# Substitutions in a nanobody against a HEAT repeat protein

The target is a HEAT repeat-containing protein from Myroides guanonis, possibly a single domain of it.

Target sequence: MLLRWAIGNTIYITITEDDVEQILHIIQDKENGMSRQMFVAALGKTTSGKAEDVLIKLLDDDEVVVQALEALCRMKSKKSIEKILTLINHPKALVKKEAQKVLKKLS

Starting nanobody: QVKLQESGGGLVQPGGSLRLSCASSVPISSLFIMGWYRQAPGKQRELVAGINKKGDTLYADSVKGRFTISRDDAKNTVFLQMNSLTTEDTAVYYCNALRDTGDGLESYWGQGTQVTVSS

Modelled complex:
């Protein structure tokens, strides 16, 4: 876990489009838990439509939802707006705040 | 603070049409996003359509091509034109508005209007 977070932070800084498929495998494996957070955030720096679709599904994953919101915002993902609208009254304050912030930027 | 009043619901046969209206007590130009939600008995409330200040729209997949959301800023009213209705569209339809508070968004709901699609 701790080592994966360190690797994830490095990927966030250095990610390119060539990294997308490997990152998608890491983040869809729920056994990686919260160590996925920086990998999820890093996808926001890419232009991949496949990454966008995976990020939208990850909005249901409590361990990475905040990072998925941030990534979708950086991508300027209009496609995600419908799903983000379901999160603006989320019971967890951090998720609620991030969803509202992202919705305002994407709309 | 923001009062929303729906109208236009009723009983209609399958294949028919209805137009819902949502009147706002404040200028809709001051509201961040307005939309329509619906709730069928025993189900959770779900998004149907939304419209922002710029007129950009979004629709649930189940209603795309059949429903049209629109706004009339001069009348402070948002509309939902519902065509090609099926029994699966039977629900209470709620108007929603999001007001930008600077630090977040506040949500306001109407009382709802019943739409019943039945032979």
């Amino acid at each position: 876990m701790l080592l994966r977070w360190a690797i994830g932070n490095t990927i966030y800084i250095t990610i390119t489009e060539d990294d997308v498929e490997q990152i998608l495998h890491i983040i869809q494996d729920k056994e990686n838990g919260m160590s996925r957070q920086m990998f999820v955030a890093a996808l926001g720096k890419t232009t991949s439509g496949k990454a966008e679709d995976v990020l939208i599904k990850l909005l249901d994953d409590d361990e990475v939802v905040v990072q998925a919101l941030e990534a979708l915002c950086r991508m300027k993902s209009k496609k995600s707006i419908e799903k983000i609208l379901t999160l603006i009254n989320h019971p967890k304050a951090l998720v609620k705040k991030e969803a509202q912030k992202v919705l305002k930027k994407l709309s | 603070q923001v009062k929303l009043q729906e109208s236009g619901g009723g009983l209609v046969q399958p294949g028919g049409s209805l137009r819902l209206s949502c009147a706002s007590s404040v200028p809709i130009s001051s509201l961040f996003i307005m939309g329509w939600y619906r709730q069928a008995p025993g189900k959770q409330r779900e998004l149907v359509a939304g419209i922002n200040k710029k007129g950009d729209t979004l629709y649930a997949d189940s209603v795309k091509g059949r429903f049209t959301i629109s706004r009339d800023d001069a009348k402070n009213t948002v509309f939902l034109q519902m065509n090609s209705l099926t029994t699966e569209d039977t629900a209470v339809y709620y108007c929603n508005a999001l007001r930008d508070t600077g630090d977040g968004l506040e949500s306001y709901w109407g009382q709802g209007t019943q739409v019943t699609v039945s032979s």

The nanobody binder lies against a mostly helical surface. From CDR1, its Phe32 rests on target Leu103, Lys104 and Ser107, and its Ile33 meets Leu103. Framework Leu47, CDR2 Leu58 and CDR3 Leu98 cover target Glu82, Ile81 and Ile88, respectively. Also in CDR3, Asp100 forms a salt bridge with target Lys104, while Leu105 lies against target Gln100 and Lys104.

Numbering runs sequentially along each chain, not by an antibody scheme. All structures and effects on binding are computed estimates, and none has been measured. Substitutions are always in the binder, and each variant is compared with the parent, the best design so far.

## Phe32Val/Leu58Phe/Asp100Tyr

Binder Phe32 covers target Leu103, Lys104 and Ser107, binder Leu58 meets target Ile81, and binder Asp100 pairs with target Lys104. The calculation strongly disfavors this variant and finds no reliable pose. Tyrosine cannot form the salt bridge, which may matter, but the three effects cannot be separated.

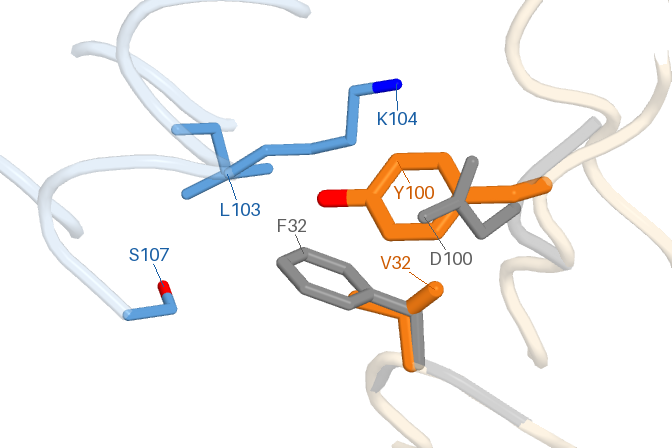
Asp100Tyr and Phe32Val overlaid on the parent's pose near target Leu103, Lys104 and Ser107, with old side chains gray, new ones orange and target residues blue. Dashes in these pictures mark polar contacts in a single prediction; the discussion ignores those that don't recur across predictions.

## Tyr59Arg/Gly104Ile

Binder Tyr59 grazes target Glu82, and binder Gly104 brushes target Gln100 and Lys104. The pair is predicted to destabilize the complex greatly, leaving its arrangement uncertain. A branched side chain may restrict a loop conformation that glycine allows.

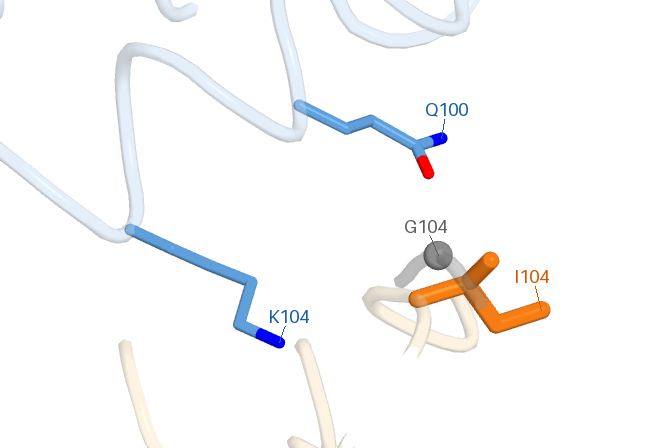
Gly104Ile beside target Gln100 and Lys104.

## Gly102Ala/Leu105Lys

Binder Gly102 lightly contacts target Lys104. Binder Leu105 lies against that lysine and target Gln100, with a backbone hydrogen bond to the latter. This variant is heavily disfavored by the calculation, and no dependable pose emerges. Placing a positive charge beside target Lys104 is a plausible cost.

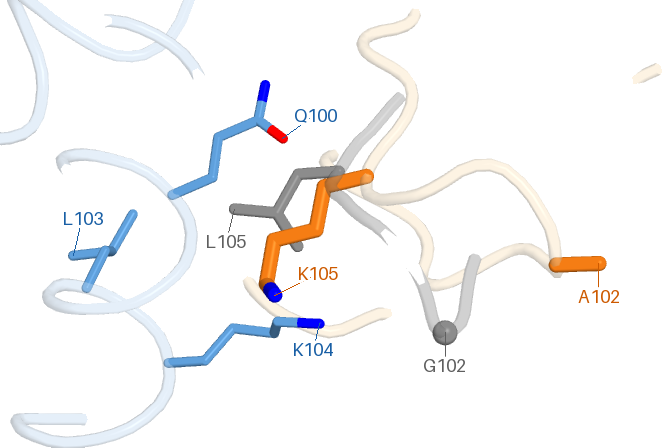
Leu105Lys and Gly102Ala overlaid on the parent's pose near target Gln100, Leu103 and Lys104.

## Lys54Leu/Leu105Lys

Binder Lys54 has no lasting target contact, whereas binder Leu105 rests on target Gln100 and Lys104. The prediction is a large destabilization, again without a settled pose. Lys105 is common to this variant and the previous one, which suggests that the site prefers a nonpolar residue.

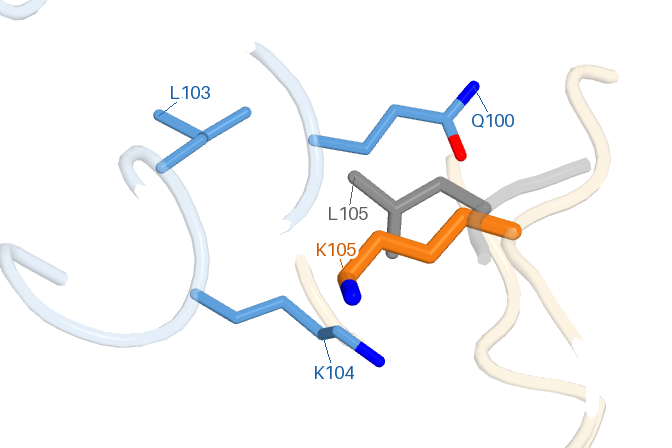
Leu105Lys overlaid on the parent's pose near target Gln100, Leu103 and Lys104.

## Phe32Pro/Asp103Arg

The ring of binder Phe32 spans target Leu103, Lys104 and Ser107, while binder Asp103 makes no consistent contact. The calculation puts this variant far below the parent and cannot place it reliably. Proline may distort CDR1, or arginine may bring unwelcome charge near target Lys104.

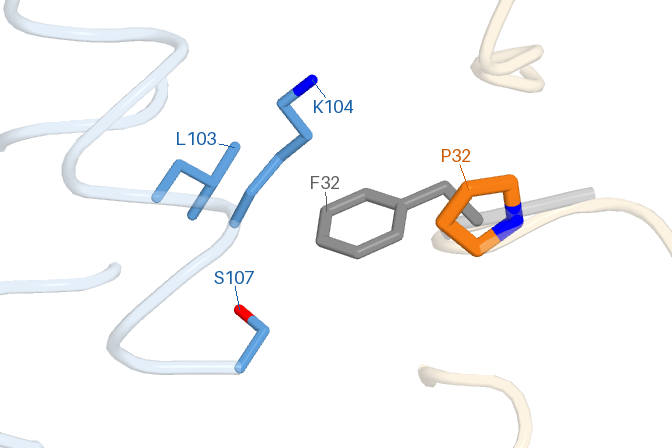
Phe32Pro overlaid on the parent's pose near target Leu103, Lys104 and Ser107.

## Asp56Glu/Ser107Gln

Binder Asp56 has no steady partner, and binder Ser107 just reaches target Asn89. Together the substitutions are predicted to stabilize the complex, and both enter the parent. Glu56 forms a salt bridge with target Lys78, presumably because its extra methylene extends the carboxylate's reach. Gln107 brushes target Ile88 as well as Asn89, so either change could contribute.

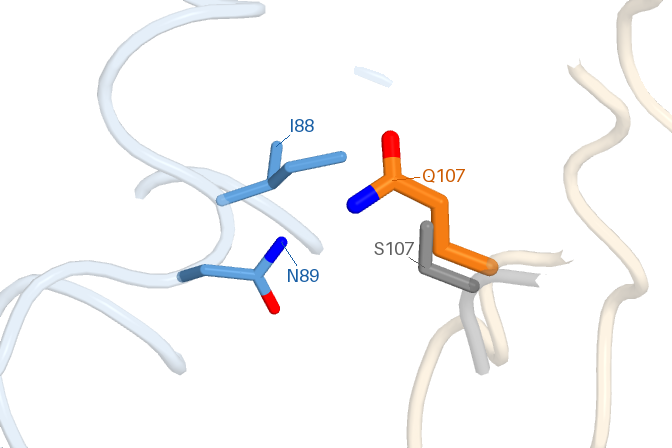
Ser107Gln beside target Ile88 and Asn89.

## Ile33Met/Leu105Ile

In the new parent, binder Ile33 only skims target Leu103 and Ser107. Binder Leu105 contacts target Gln100, Leu103 and Lys104. The calculation favors this variant, so both substitutions carry forward. Met33 settles against target Leu85, while Ile105 keeps leucine's contacts, including the backbone hydrogen bond to Gln100. Methionine's longer, flexible chain may suit this hydrophobic patch, although its effect is not isolated.

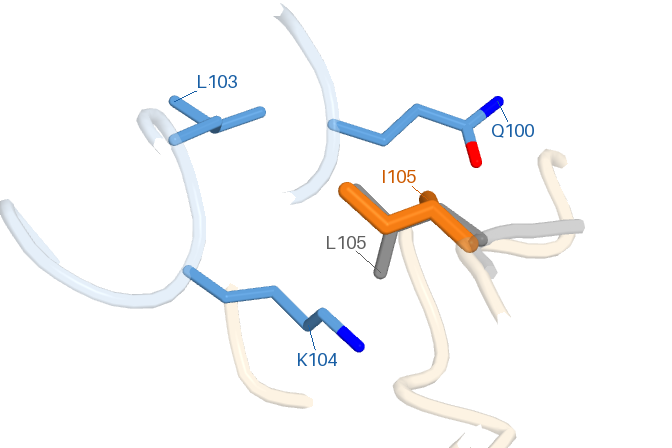
Leu105Ile beside target Gln100, Leu103 and Lys104.

## Phe32Tyr/Ile105Val

Binder Phe32 and Ile105 both touch target Leu103 and Lys104, with the former also on target Ser107 and the latter on target Gln100. A large loss of stability is predicted. Tyr32 retains the ring's contacts and adds a hydrogen bond to the backbone of target Lys104, but the shorter Val105 loses target Leu103. Reduced nonpolar packing may outweigh the new bond.

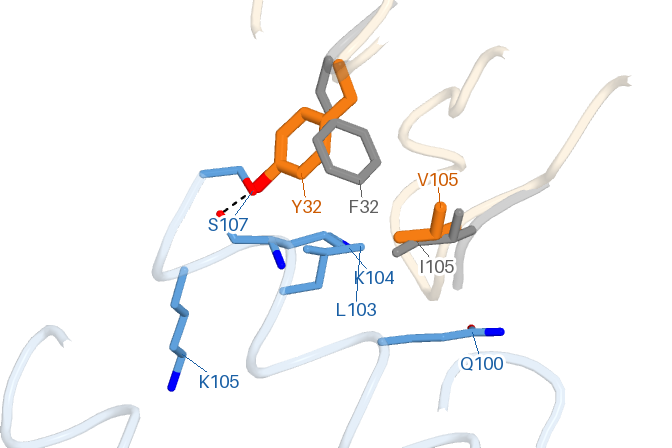
Phe32Tyr and Ile105Val beside target Gln100, Leu103, Lys104, Lys105 and Ser107.

## Glu56Asp/Leu98Ile/Asp100Pro

Binder Glu56 and Asp100 form salt bridges with target Lys78 and Lys104, respectively, and binder Leu98 covers target Ile88. The variant is strongly disfavored by the calculation and has no trustworthy pose. Both bridges are at risk, since proline is uncharged and Asp56 made no stable contact earlier.

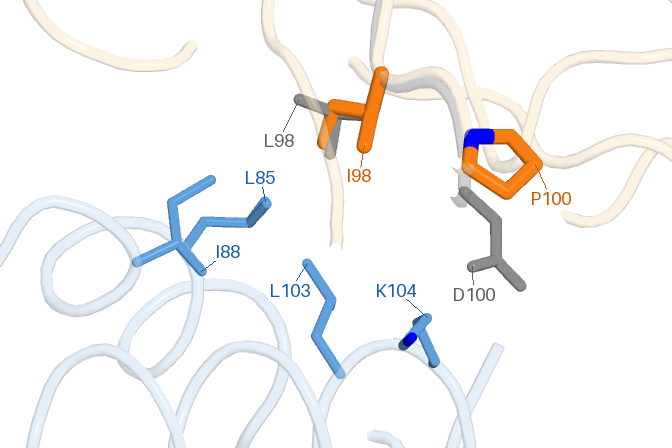
Leu98Ile and Asp100Pro overlaid on the parent's pose near target Leu85, Ile88, Leu103 and Lys104.

## Met33Ile/Ile105Leu/Gln107Ser

These substitutions restore three starting residues. Binder Met33 sits on target Leu85, binder Ile105 on target Gln100, Leu103 and Lys104, and binder Gln107 grazes target Ile88 and Asn89. The reversion is predicted to destabilize the complex sharply. Ile33 gives up Leu85 for faint contacts with target Leu103 and Ser107, binder Ser107 loses Ile88, and Leu105 keeps the same partners. The lost Leu85 packing is the most visible candidate cause.

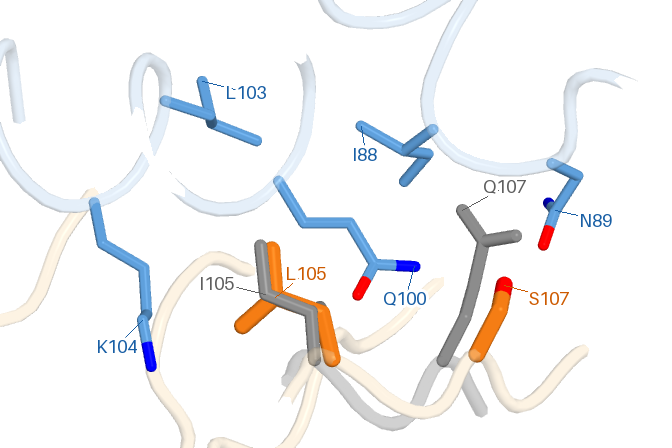
Ile105Leu and Gln107Ser beside target Ile88, Asn89, Gln100, Leu103 and Lys104.

## Glu56Pro/Leu98Ile

Binder Glu56 pairs with target Lys78, and binder Leu98 rests on target Ile88. The calculation strongly disfavors the combination and leaves its pose unresolved. Proline removes the charge needed for the bridge, and isoleucine's branching may also fit poorly.

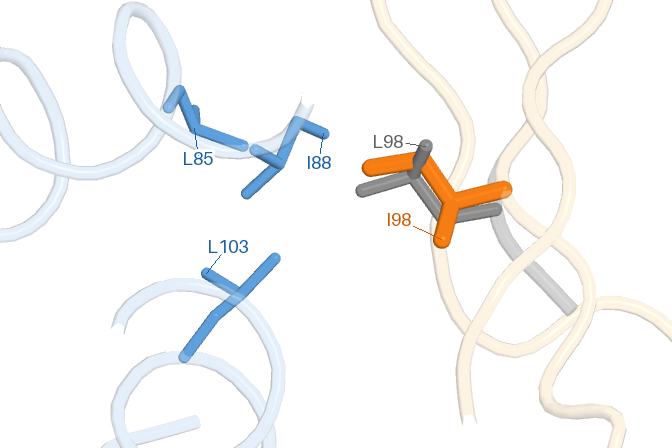
Leu98Ile beside target Leu85, Ile88 and Leu103.

## Phe32Tyr/Tyr59Phe

Binder Phe32 lies across target Leu103, Lys104 and Ser107, while binder Tyr59 skims target Glu82. Predicted stability falls. Tyr32 hydrogen-bonds to the backbone of all three partners and makes a further bond to target Ser107, but packs only against Lys104. Phe59 still skims Glu82. The new bonds may not repay the cost of stripping water from polar groups, and neither variant carrying Tyr32 improves on its parent.

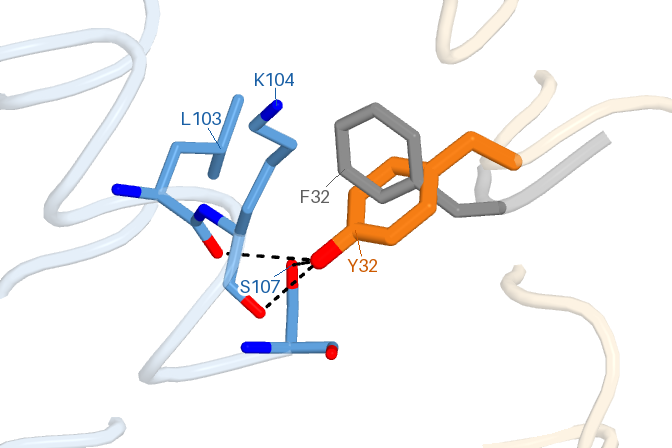
Phe32Tyr beside target Leu103, Lys104 and Ser107.

## Met33Ala/Asp100Glu/Ile105Phe

Binder Met33 contacts target Leu85, binder Asp100 bridges to target Lys104, and binder Ile105 covers target Gln100, Leu103 and Lys104. This set is predicted to be strongly destabilizing, with no well-defined pose. Alanine is probably too short to reach Leu85, and the two larger residues may crowd Lys104.

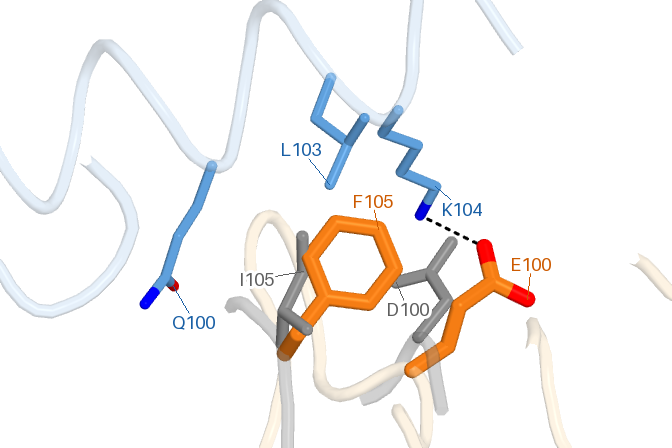
Ile105Phe and Asp100Glu beside target Gln100, Leu103 and Lys104.

## Gly104Val/Ile105Phe

Binder Gly104 brushes target Gln100 and Lys104, and binder Ile105 rests on both, plus target Leu103. The variant is disfavored by the calculation. Phe105 preserves isoleucine's contacts and backbone hydrogen bond, so the ring can be accommodated, while Val104 grazes only Gln100. Losing glycine's flexibility could be the cost, though the contacts do not settle this.

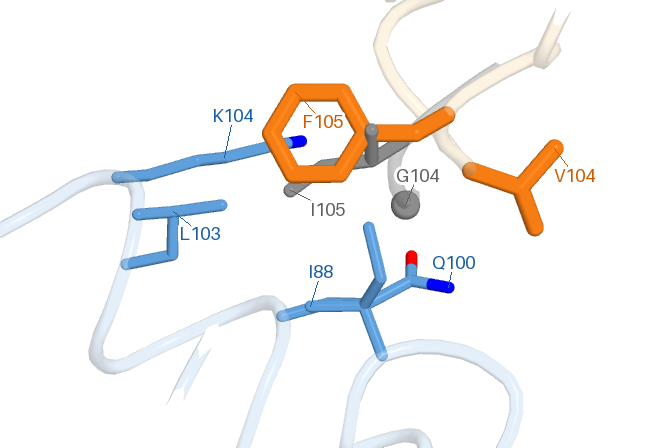
Ile105Phe and Gly104Val beside target Ile88, Gln100, Leu103 and Lys104.

## Met33Lys/Leu58Tyr

Binder Met33 and Leu58 cover target Leu85 and Ile81, respectively. The calculation predicts a steep drop in stability and yields no convincing pose. Lysine has methionine's reach but would bring a charge to a nonpolar patch, and tyrosine may be too bulky beside Ile81.

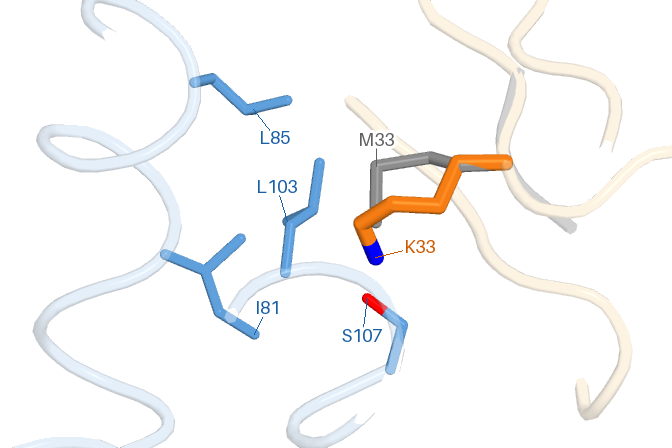
Met33Lys overlaid on the parent's pose near target Ile81, Leu85, Leu103 and Ser107.

## Phe32Leu/Arg99Lys/Glu106Asp

Binder Phe32 touches target Leu103, Lys104 and Ser107, whereas binder Arg99 and Glu106 have no persistent partners. This variant is predicted to stabilize the complex and becomes the parent. Leu32 packs only against target Ser107, and Lys99 and Asp106 still lack steady contacts, so these positions do not explain the gain. The backbones of binder Gly102 and Gly104 now hydrogen-bond to target Lys104, perhaps reflecting a small adjustment of CDR3.

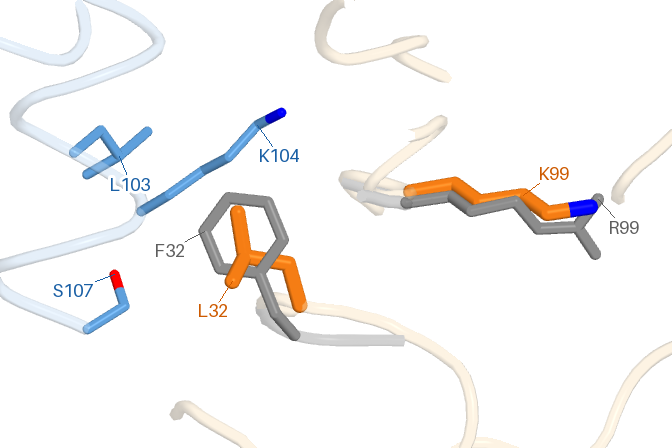
Phe32Leu and Arg99Lys with target Leu103, Lys104 and Ser107.

## Leu58Asn/Tyr59Thr

Binder Leu58 lies on target Ile81, and binder Tyr59 lightly touches target Glu82. The calculation disfavors this pair. Asn58 stays against Ile81 and gains a hydrogen bond to the backbone of target Lys78, while Thr59 loses the Glu82 contact. A polar amide may be a poorer partner for isoleucine than leucine is.

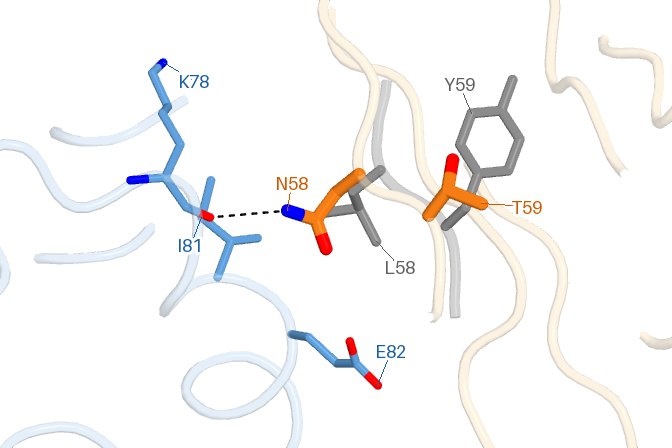
Leu58Asn and Tyr59Thr beside target Lys78, Ile81 and Glu82.

## The resulting design

The best design carries Phe32Leu/Ile33Met/Asp56Glu/Arg99Lys/Leu105Ile/Glu106Asp/Ser107Gln. The calculation strongly favors it over the starting nanobody, although confidence in its interface is only moderate.

Final sequence: QVKLQESGGGLVQPGGSLRLSCASSVPISSLLMMGWYRQAPGKQRELVAGINKKGETLYADSVKGRFTISRDDAKNTVFLQMNSLTTEDTAVYYCNALKDTGDGIDQYWGQGTQVTVSS

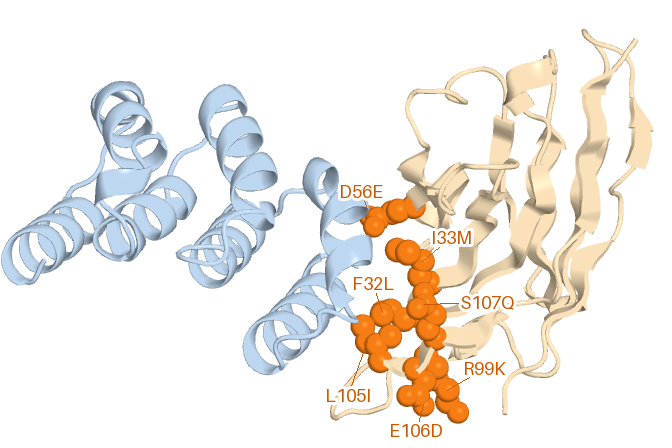
The final complex, with the target pale blue, the binder pale orange and side chains that differ from the start as orange spheres.

## What this target wants from a binder

The predictions favor aliphatic side chains on the target's hydrophobic helical surface: binder Leu58 on Ile81, Met33 on Leu85, Leu98 on Ile88, and Ile105 on Leu103 and the neighboring Gln100 and Lys104. At the edges, binder Leu47 covers target Glu82 and binder Leu32 meets target Ser107, where an aromatic ring appears unnecessary.

They also favor acidic partners for two target lysines, with binder Glu56 reaching Lys78 and binder Asp100 pairing with Lys104. Glycines at binder positions 102 and 104 appear worth keeping, since their backbones also engage target Lys104.

The calculation disfavors variants with lysine at binder position 33 or 105, smaller residues such as Ala33 or Val105, proline at 32, 56 or 100, or branched residues at 104. Extra hydrogen bonds from Tyr32 or Asn58 come with less packing or a more polar contact in their variants and bring no predicted gain. Because every variant combines substitutions, these preferences for individual positions remain inferences.